The starting design is a 66-residue minibinder that lays its first and third helices against a thioesterase domain-containing protein from Bernardetia.

Target sequence: MNPILAMMKSQEGKKMGAMNPPLSAWLDGRLISASEGELEMEYQVREEMTNPVAILHGGVHAAIMDDLIGMSCFSLALPQVYLSINLTVDFLGQAKVGDKIIAKTILVRKGKTIINFSAEIHHAETGKLISRATSNLVNSGMQSAWAKEEE

Starting design: GKPPRMSQWDMMAILLRRMAEKHPIPTEEDYQEGLDFLERQRPRFTPEEFAQQREMLRDYYESMRQ

This is the structural model for those sequences.
């Protein structure tokens, strides 16, 4: 088990809080489980996350899944930075203010150049699938923080 | 120029790599060196961010020794 994944597993049950970049902190997820390339995170739908008809905004579905996919890639402790080149989202169900939702990522394929993930969001109480996504991340050639020598 | 932007995850990755270079399972000495490293990074973070990083390092250390 790589040390990044071991650190993530030590945080299971906790909010990811101040450690995250501002967007991730705004989403305010609680880590449910972590395995290599596959994370499960709980969120609560807040009023500021909804569209004009008081339903979870499509952009927030996308932000949740994109952010969790990025964290899932980070859990692989790779020597290079991988960058998203697409995100395709299906909006399949609705969530309202006060609902808890669970996002989960699946590592579909880890290649040398492309890593493919999928993600799903389910309503926590009913288990209903409310959105899903697929994304490809490309090896940028930039050295990751895991591989850096200083500090 | 001034302290470069560094995410808390990037900081933890650097710290964890440094600790893992010595031993796959951190010793108490490795943990203390990790805390010293974090203390030198204090100006990069808010007090809340720094406190969370120390808590995460402790949680990691304790989990690895179970």
């Amino acid at each position: 088990m790589n040390p990044i994944l071991a650190m993530m597993k030590s945080q299971e049950g906790k909010k990811m809080g101040a450690m995250n970049p501002p967007l991730s902190a705004w989403l305010d997820g609680r880590l449910i489980s972590a395995s290599e390339g596959e994370l499960e995170m709980e969120y609560q739908v807040r009023e500021e996350m909804t569209n004009p008809v008081a339903i979870l905004h499509g952009g927030v579905h996308a932000a949740i899944m994109d952010d969790l996919i990025g964290m899932s890639c980070f859990s692989l402790a790779l020597p290079q930075v991988y960058l998203s080149i697409n995100l395709t989202v299906d909006f399949l169900g609705q969530a309202k203010v006060g609902d808890k939702i669970i996002a989960k990522t699946i590592l579909v394929r880890k290649g040398k150049t492309i890593i493919n993930f999928s993600a799903e969001i389910h309503h926590a109480e009913t288990g209903k699938l409310i959105s899903r996504a697929t994304s490809n991340l490309v090896n940028s050639g930039m050295q990751s923080a895991w591989a850096k020598e200083e500090e | 120029g001034k302290p470069p932007r560094m995410s808390q995850w990037d900081m933890m990755a650097i710290l964890l790599r440094r600790m893992a270079e010595k031993h796959p399972i951190p010793t108490e000495e490795d943990y203390q060196e990790g805390l010293d490293f974090l203390e030198r990074q204090r100006p990069r973070f808010t007090p809340e961010e720094f406190a969370q990083q120390r808590e995460m390092l402790r949680d990691y250390y304790e989990s690895m020794r179970q």

All structures and outcomes here are computed predictions, not laboratory measurements. On binder helix 1, Trp9 lies among target Met8, Met16, Met19 and Phe74 and hydrogen-bonds to target Asn20. Binder Met12, Ala13 and Leu16 extend this nonpolar face, and binder Arg17 reaches the target backbone around Trp146. On binder helix 3, Gln52 hydrogen-bonds to the target loop from Met16 to Met19, while binder Met56, Asp59 and Tyr60 run along the target's N-terminal helix. Each mutant is compared with the baseline, the best design up to that point.

Following Ile14Val and Glu49Asp, the target is predicted to be bound about as well as by the baseline. Binder position 14 only grazes the target near Ala145 with either side chain, and the shorter Asp49 largely withdraws from target Ala18. Both positions appear peripheral enough to tolerate a smaller residue of the same kind. Neither edit is kept.

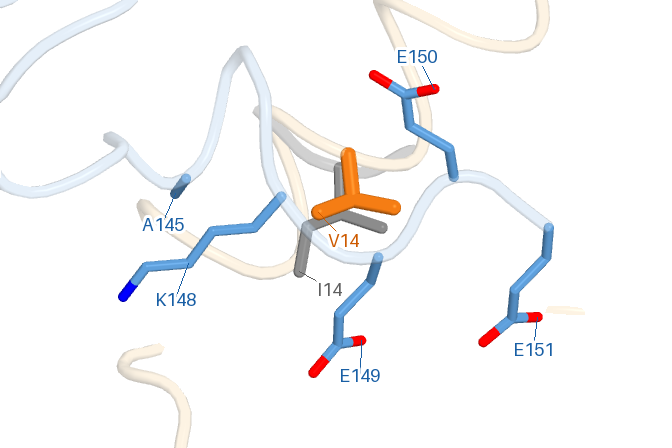
Ile14Val is shown near target Ala145, Lys148 and Glu150, with the old side chain in gray, the new one in orange and target residues in blue. The close-ups each come from a single predicted structure, whose polar contacts are dashed; the text follows the consensus of the predictions, so the two can differ.

The mutant with Arg17Lys and Tyr60Met is expected to bind the target far worse. In the baseline, Arg17 hydrogen-bonds to the backbone of target Trp146 and Lys148, and Tyr60 covers target Pro3, Ala6 and Met7. The mutant cannot be placed reliably, so its contacts are unknown. Removal of the guanidinium group, the aromatic ring or both could be responsible.

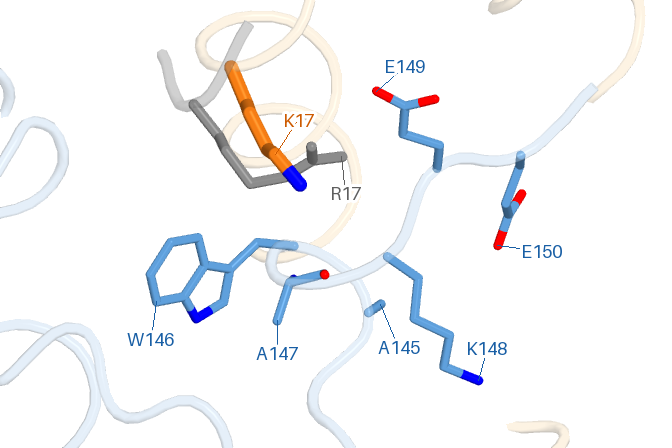
Arg17Lys is shown beside target Trp146, Ala147 and Lys148.

The predicted outcome of Ala20Ser for engagement of the target is an improvement. Ala20, on binder helix 1, only brushes target Pro3, whereas serine also makes light contact with target Trp146. A small polar group may suit this edge of the interface, although no new hydrogen bond appears to explain the gain. This mutant becomes the baseline.

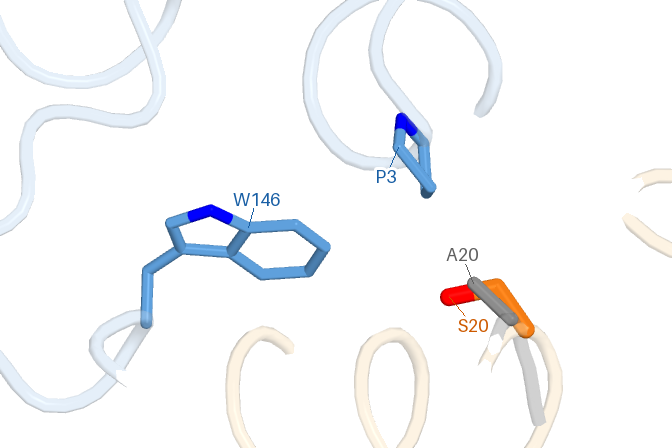
Ala20Ser is shown with target Pro3 and Trp146.

The mutant with Met56Lys and Asp59Ser is modelled as binding the target worse. Lys56 retains the contacts of methionine with target Met7, Gln11 and Met19 and adds a hydrogen bond to the backbone of target Met16. Ser59 hydrogen-bonds to target Ser10 and Gln11 but gives up the salt bridge to target Lys14, which pairs with binder Glu55 instead. Binder Gln52 also loses its bonds to target Ala18 and Met19. The new polar contacts may not repay those losses or the cost of placing a charge among methionines, and the baseline stands.

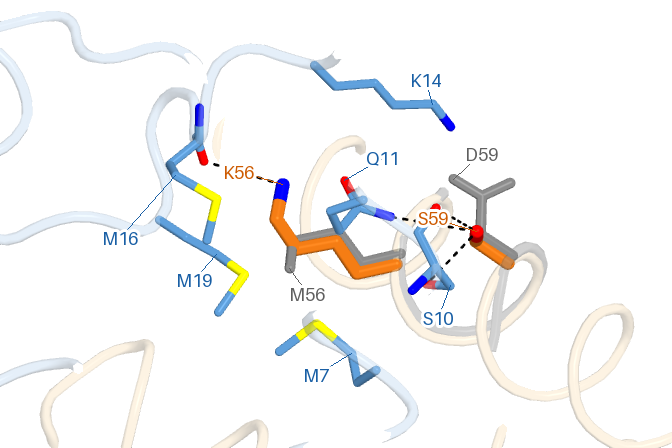
Met56Lys and Asp59Ser are shown with target Met7, Ser10, Gln11, Lys14, Met16 and Met19.

Carrying Gln8Gly, the binder is essentially unchanged in predicted binding. Gln8, early in binder helix 1, rests against target Met19, and glycine keeps only a trace of that contact. Elsewhere, binder Phe37 comes to meet target Glu150. The glutamine side chain seems dispensable, but the baseline stays as it is.

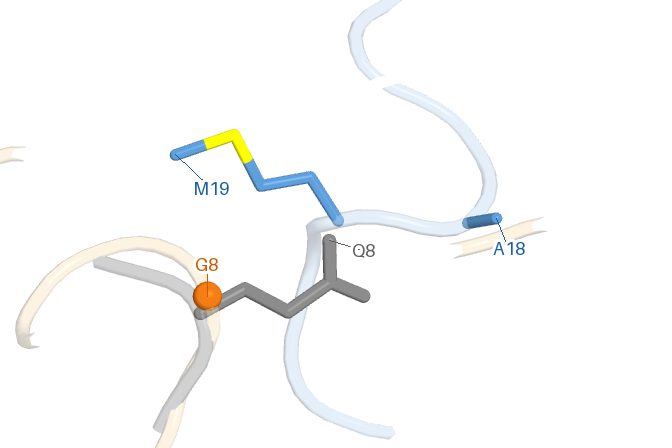
Gln8Gly is shown next to target Ala18 and Met19.

Following Phe37Leu and Gln53Ile, the target is predicted to be bound better than by the baseline. On binder helix 2, Leu37 settles against target Glu150, where phenylalanine had no consistent contact. Ile53 on helix 3 touches target Met19 as lightly as glutamine did, though a nonpolar side chain is plausibly a better neighbor for methionine. Binder Trp9 also gains a hydrogen bond to the backbone of target Met19. The benefit cannot be assigned to either edit alone, and both are carried forward.

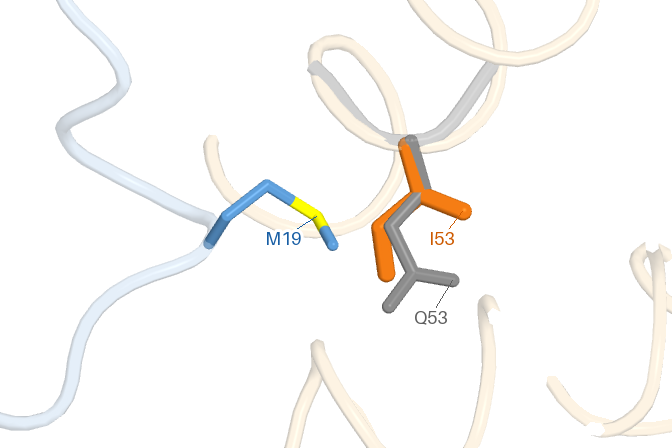
Gln53Ile is shown beside target Met19.

The Arg18Lys mutant is expected to bind the target about as well as the baseline. Arg18 on binder helix 1 forms a salt bridge with target Glu150, whereas lysine finds no lasting partner. The bond from binder Trp9 to target Met19 also disappears. Neither interaction seems to contribute much, as is often true of salt bridges exposed to water, and arginine is retained.

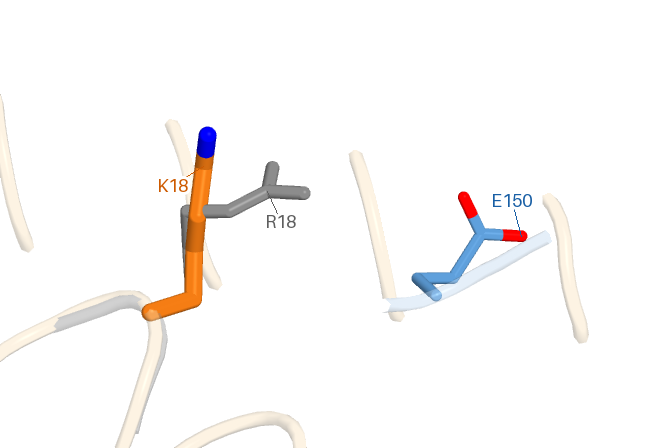
Arg18Lys is shown with target Glu150.

The computed outcome of Tyr60Glu is a large loss of binding. The tyrosine ring spans a nonpolar patch formed by target Pro3, Ala6 and Met7, and with glutamate no dependable arrangement of the complex emerges. This single edit isolates binder position 60 as important, probably because a carboxylate cannot replace the broad ring and is costly to strip of water. Tyr60 stays.

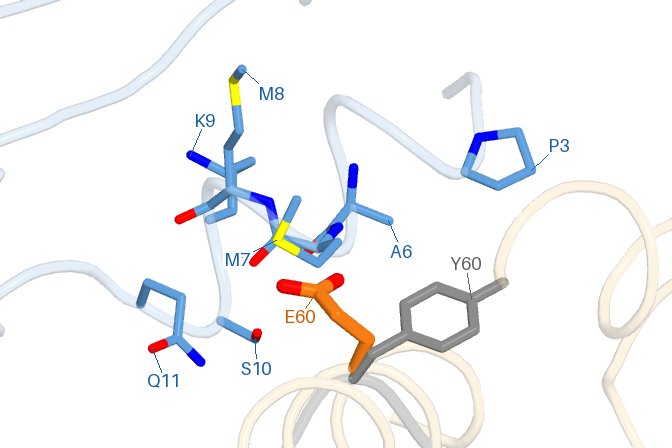
Tyr60Glu is shown laid onto the earlier design's pose, near target Pro3, Ala6 and Met7.

The mutant with Gln8Gly and Gln41Asn is predicted to bind the target better. Gly8 gives up a hydrogen bond to the backbone of target Ala18 and most of the contact with target Met19. Position 41, on binder helix 2, has no persistent target contact before or after. Binder Trp9, Met12 and Gln52 also shed interactions with the same target loop, so the contacts do not explain the gain. Gln8Gly alone was neutral on an earlier baseline, which leaves open whether Gln41Asn or a combined effect is responsible. Both edits enter the baseline.

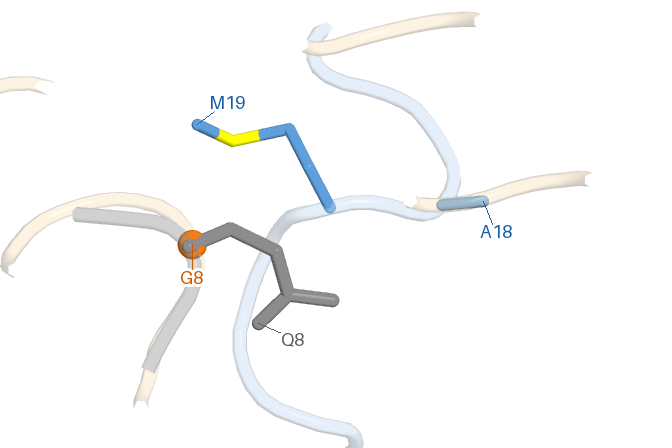
Gln8Gly is shown with target Ala18 and Met19.

Carrying Met56Ser and Tyr60Phe, the binder is impaired in predicted binding. Ser56 still reaches target Met19 but no longer target Met7 or Gln11, and Phe60 holds target Ala6 and Met7 while releasing Pro3. Binder Gln52 loses its hydrogen bonds to target Met16 and Ala18. Thinner coverage of the target's N-terminal helix is a likely cause, though the share of each edit is unknown. Neither is adopted.

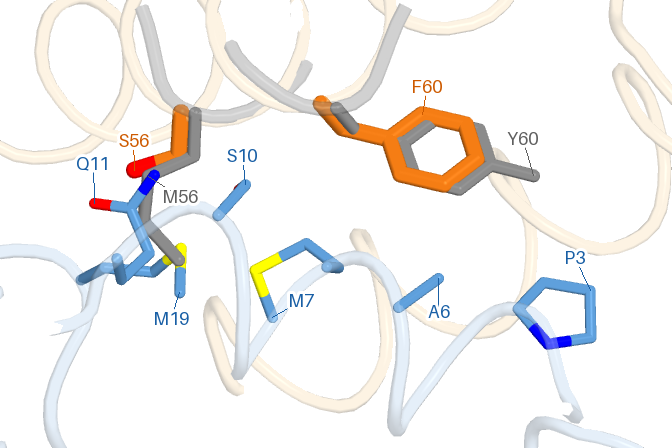
Tyr60Phe and Met56Ser are shown with target Pro3, Ala6, Met7, Gln11 and Met19.

Following Leu16Val, the target is expected to be bound worse than by the baseline. Valine meets the same target residues as leucine, namely Pro3, Ile4 and Met7, but its neighbors adjust. Among other shifts, binder Ala13 now meets target Ile4, and binder Tyr60 leaves target Pro3. The shorter, β-branched side chain probably fills this site less well and is less favorable in a helix. Leucine is retained.

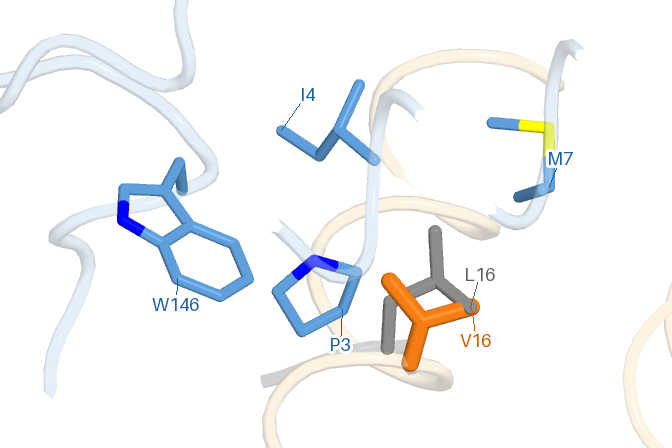
Leu16Val is shown among target Pro3, Ile4, Met7 and Trp146.

The mutant with Arg17His and Ser20Gly is predicted to bind the target much more weakly. His17 still lies against target Trp146 but lacks the hydrogen bond that arginine makes to its backbone. Gly20 loses the contact that serine has with target Pro3, and binder Tyr60 also parts from that proline. The shorter reach of histidine and the flexibility of glycine may both loosen this end of helix 1. The baseline is kept.

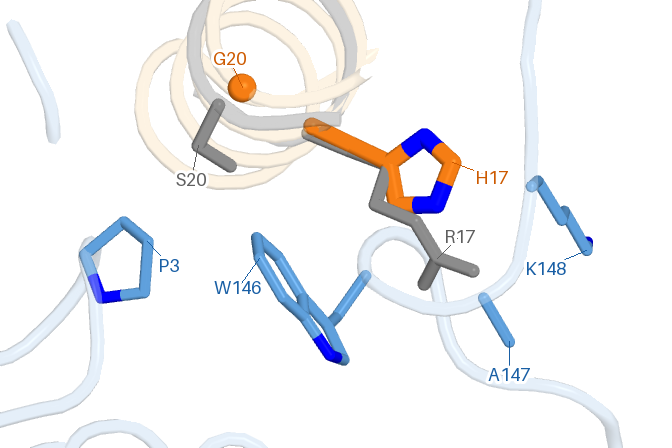
Arg17His and Ser20Gly are shown with target Pro3, Trp146, Ala147 and Lys148.

The modelled outcome of Gly8Tyr for engagement of the target is a loss. The ring lies against target Met19 and Asn20, where glycine hardly makes contact, and binder Arg17 gains a bond to the backbone of target Ala147. However, binder Gln52 loses its hydrogen bonds to target Met16 and Ala18 and its contact with target Gly17. A bulky ring here appears to disturb the way that loop meets helix 3, and glycine remains.

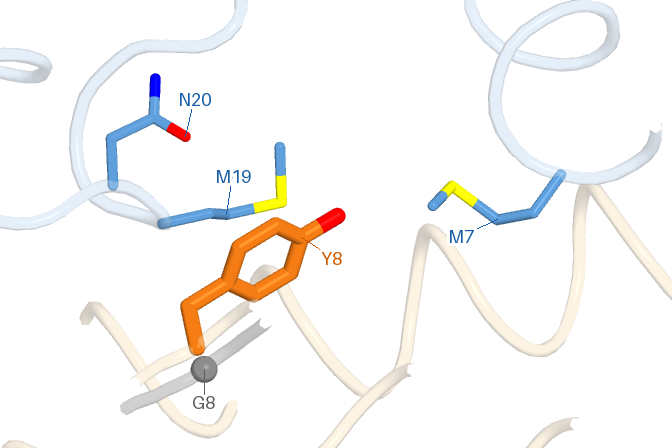
Gly8Tyr is shown near target Met7, Met19 and Asn20.

The mutant with Arg18Met and Tyr60Leu is computed to bind the target far worse. Arg18 has no stable target contact in this baseline, while Tyr60 covers target Pro3, Ala6 and Met7. The mutant's placement is too uncertain to assign new contacts. Given the earlier results at both positions, loss of the ring is the likelier cause, although Arg18Met is not tested alone. Both edits are dropped.

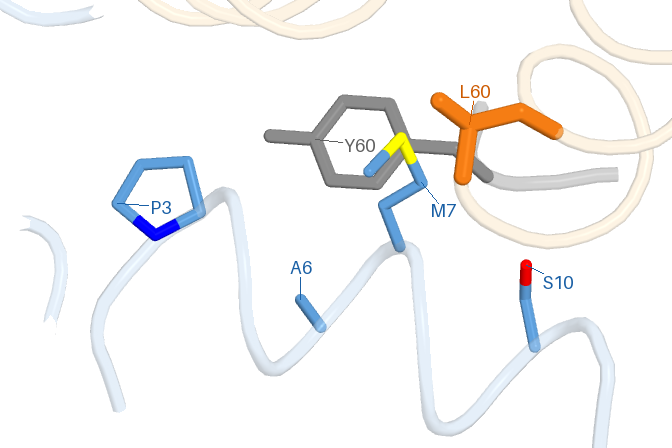
Tyr60Leu is shown with target Pro3, Ala6, Met7 and Ser10.

Carrying Ala13Ser and Leu16Val, the binder is severely impaired in predicted binding. Ala13 nestles against target Phe74, Ala145 and Trp146, and serine loses the Phe74 contact. Val16 again keeps the partners of leucine while binder Tyr60 leaves target Pro3. Because Leu16Val alone costs less on the same baseline, Ala13Ser appears to add to the damage, perhaps by putting a hydroxyl into a tight nonpolar site. Neither edit is retained.

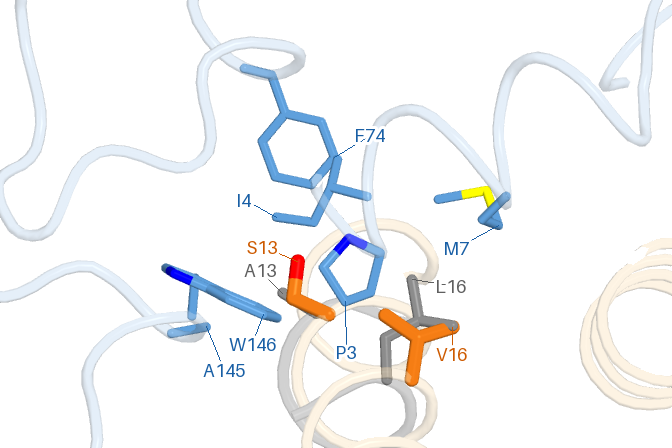
Leu16Val and Ala13Ser are shown with target Pro3, Ile4, Met7, Phe74, Ala145 and Trp146.

Following Asp10Glu and Glu49Tyr, the target is predicted to be bound worse than by the baseline. Glu10 contacts target Ala145 as aspartate does. Tyr49 trades contact with target Met19 for Ala18 and Pro21, including a hydrogen bond to the Ala18 backbone. Meanwhile, binder Gln52 loses its bonds to target Met16 and Met19 and its contact with target Gly17. A large ring beside the loop may again unsettle Gln52, but the edits are not separated, and neither is kept.

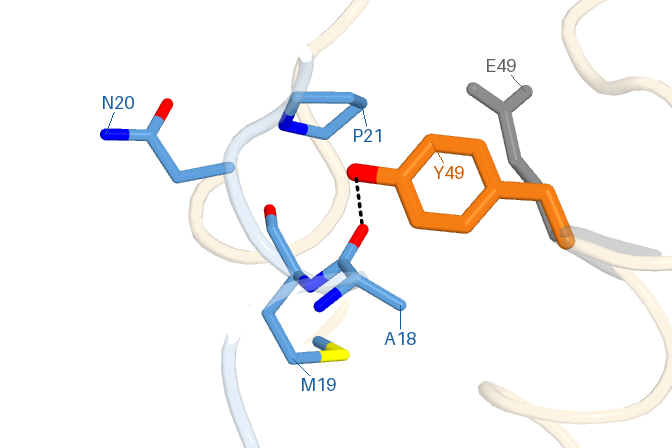
Glu49Tyr is shown beside target Ala18, Met19, Asn20 and Pro21.

The best design overall carries Gln8Gly, Ala20Ser, Phe37Leu, Gln41Asn and Gln53Ile. It is predicted to bind far better than the starting design, and its interface is modelled with confidence.

Final design: GKPPRMSGWDMMAILLRRMSEKHPIPTEEDYQEGLDLLERNRPRFTPEEFAQIREMLRDYYESMRQ

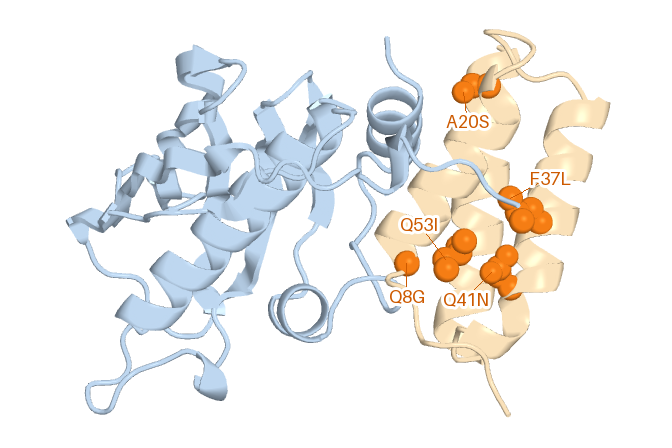
The final complex is shown with the target in pale blue, the binder in pale orange and the side chains that differ from the start as orange spheres.

For this target, the predictions favor a binder that preserves its nonpolar core, with gains coming from edits around the margins. Binder helix 1 is best served by a small nonpolar Ala13 against target Phe74, a full-length Leu16 against target Pro3, Ile4 and Met7, and Arg17 reaching the backbone of target Trp146. Binder Trp9 and Met12 engage the target's methionines, although neither is varied. On binder helix 3, the favored residues are an aromatic Tyr60 over target Pro3, Ala6 and Met7, a long nonpolar Met56, and an acidic Asp59 beside target Lys14. The evidence for binder positions 17, 56 and 59 comes only from paired edits. The hydrogen bonds from binder Gln52 to the target loop also seem worth protecting, since several mutants with weaker predicted binding lose some of them.

At the binder's margins, the predictions favor Ser20 on its own, Leu37 together with Ile53, and Gly8 together with Asn41. They disfavor removing the ring at position 60, shortening Leu16, introducing polar or charged groups into the core, and crowding the target loop with large rings, even when those rings add contacts of their own.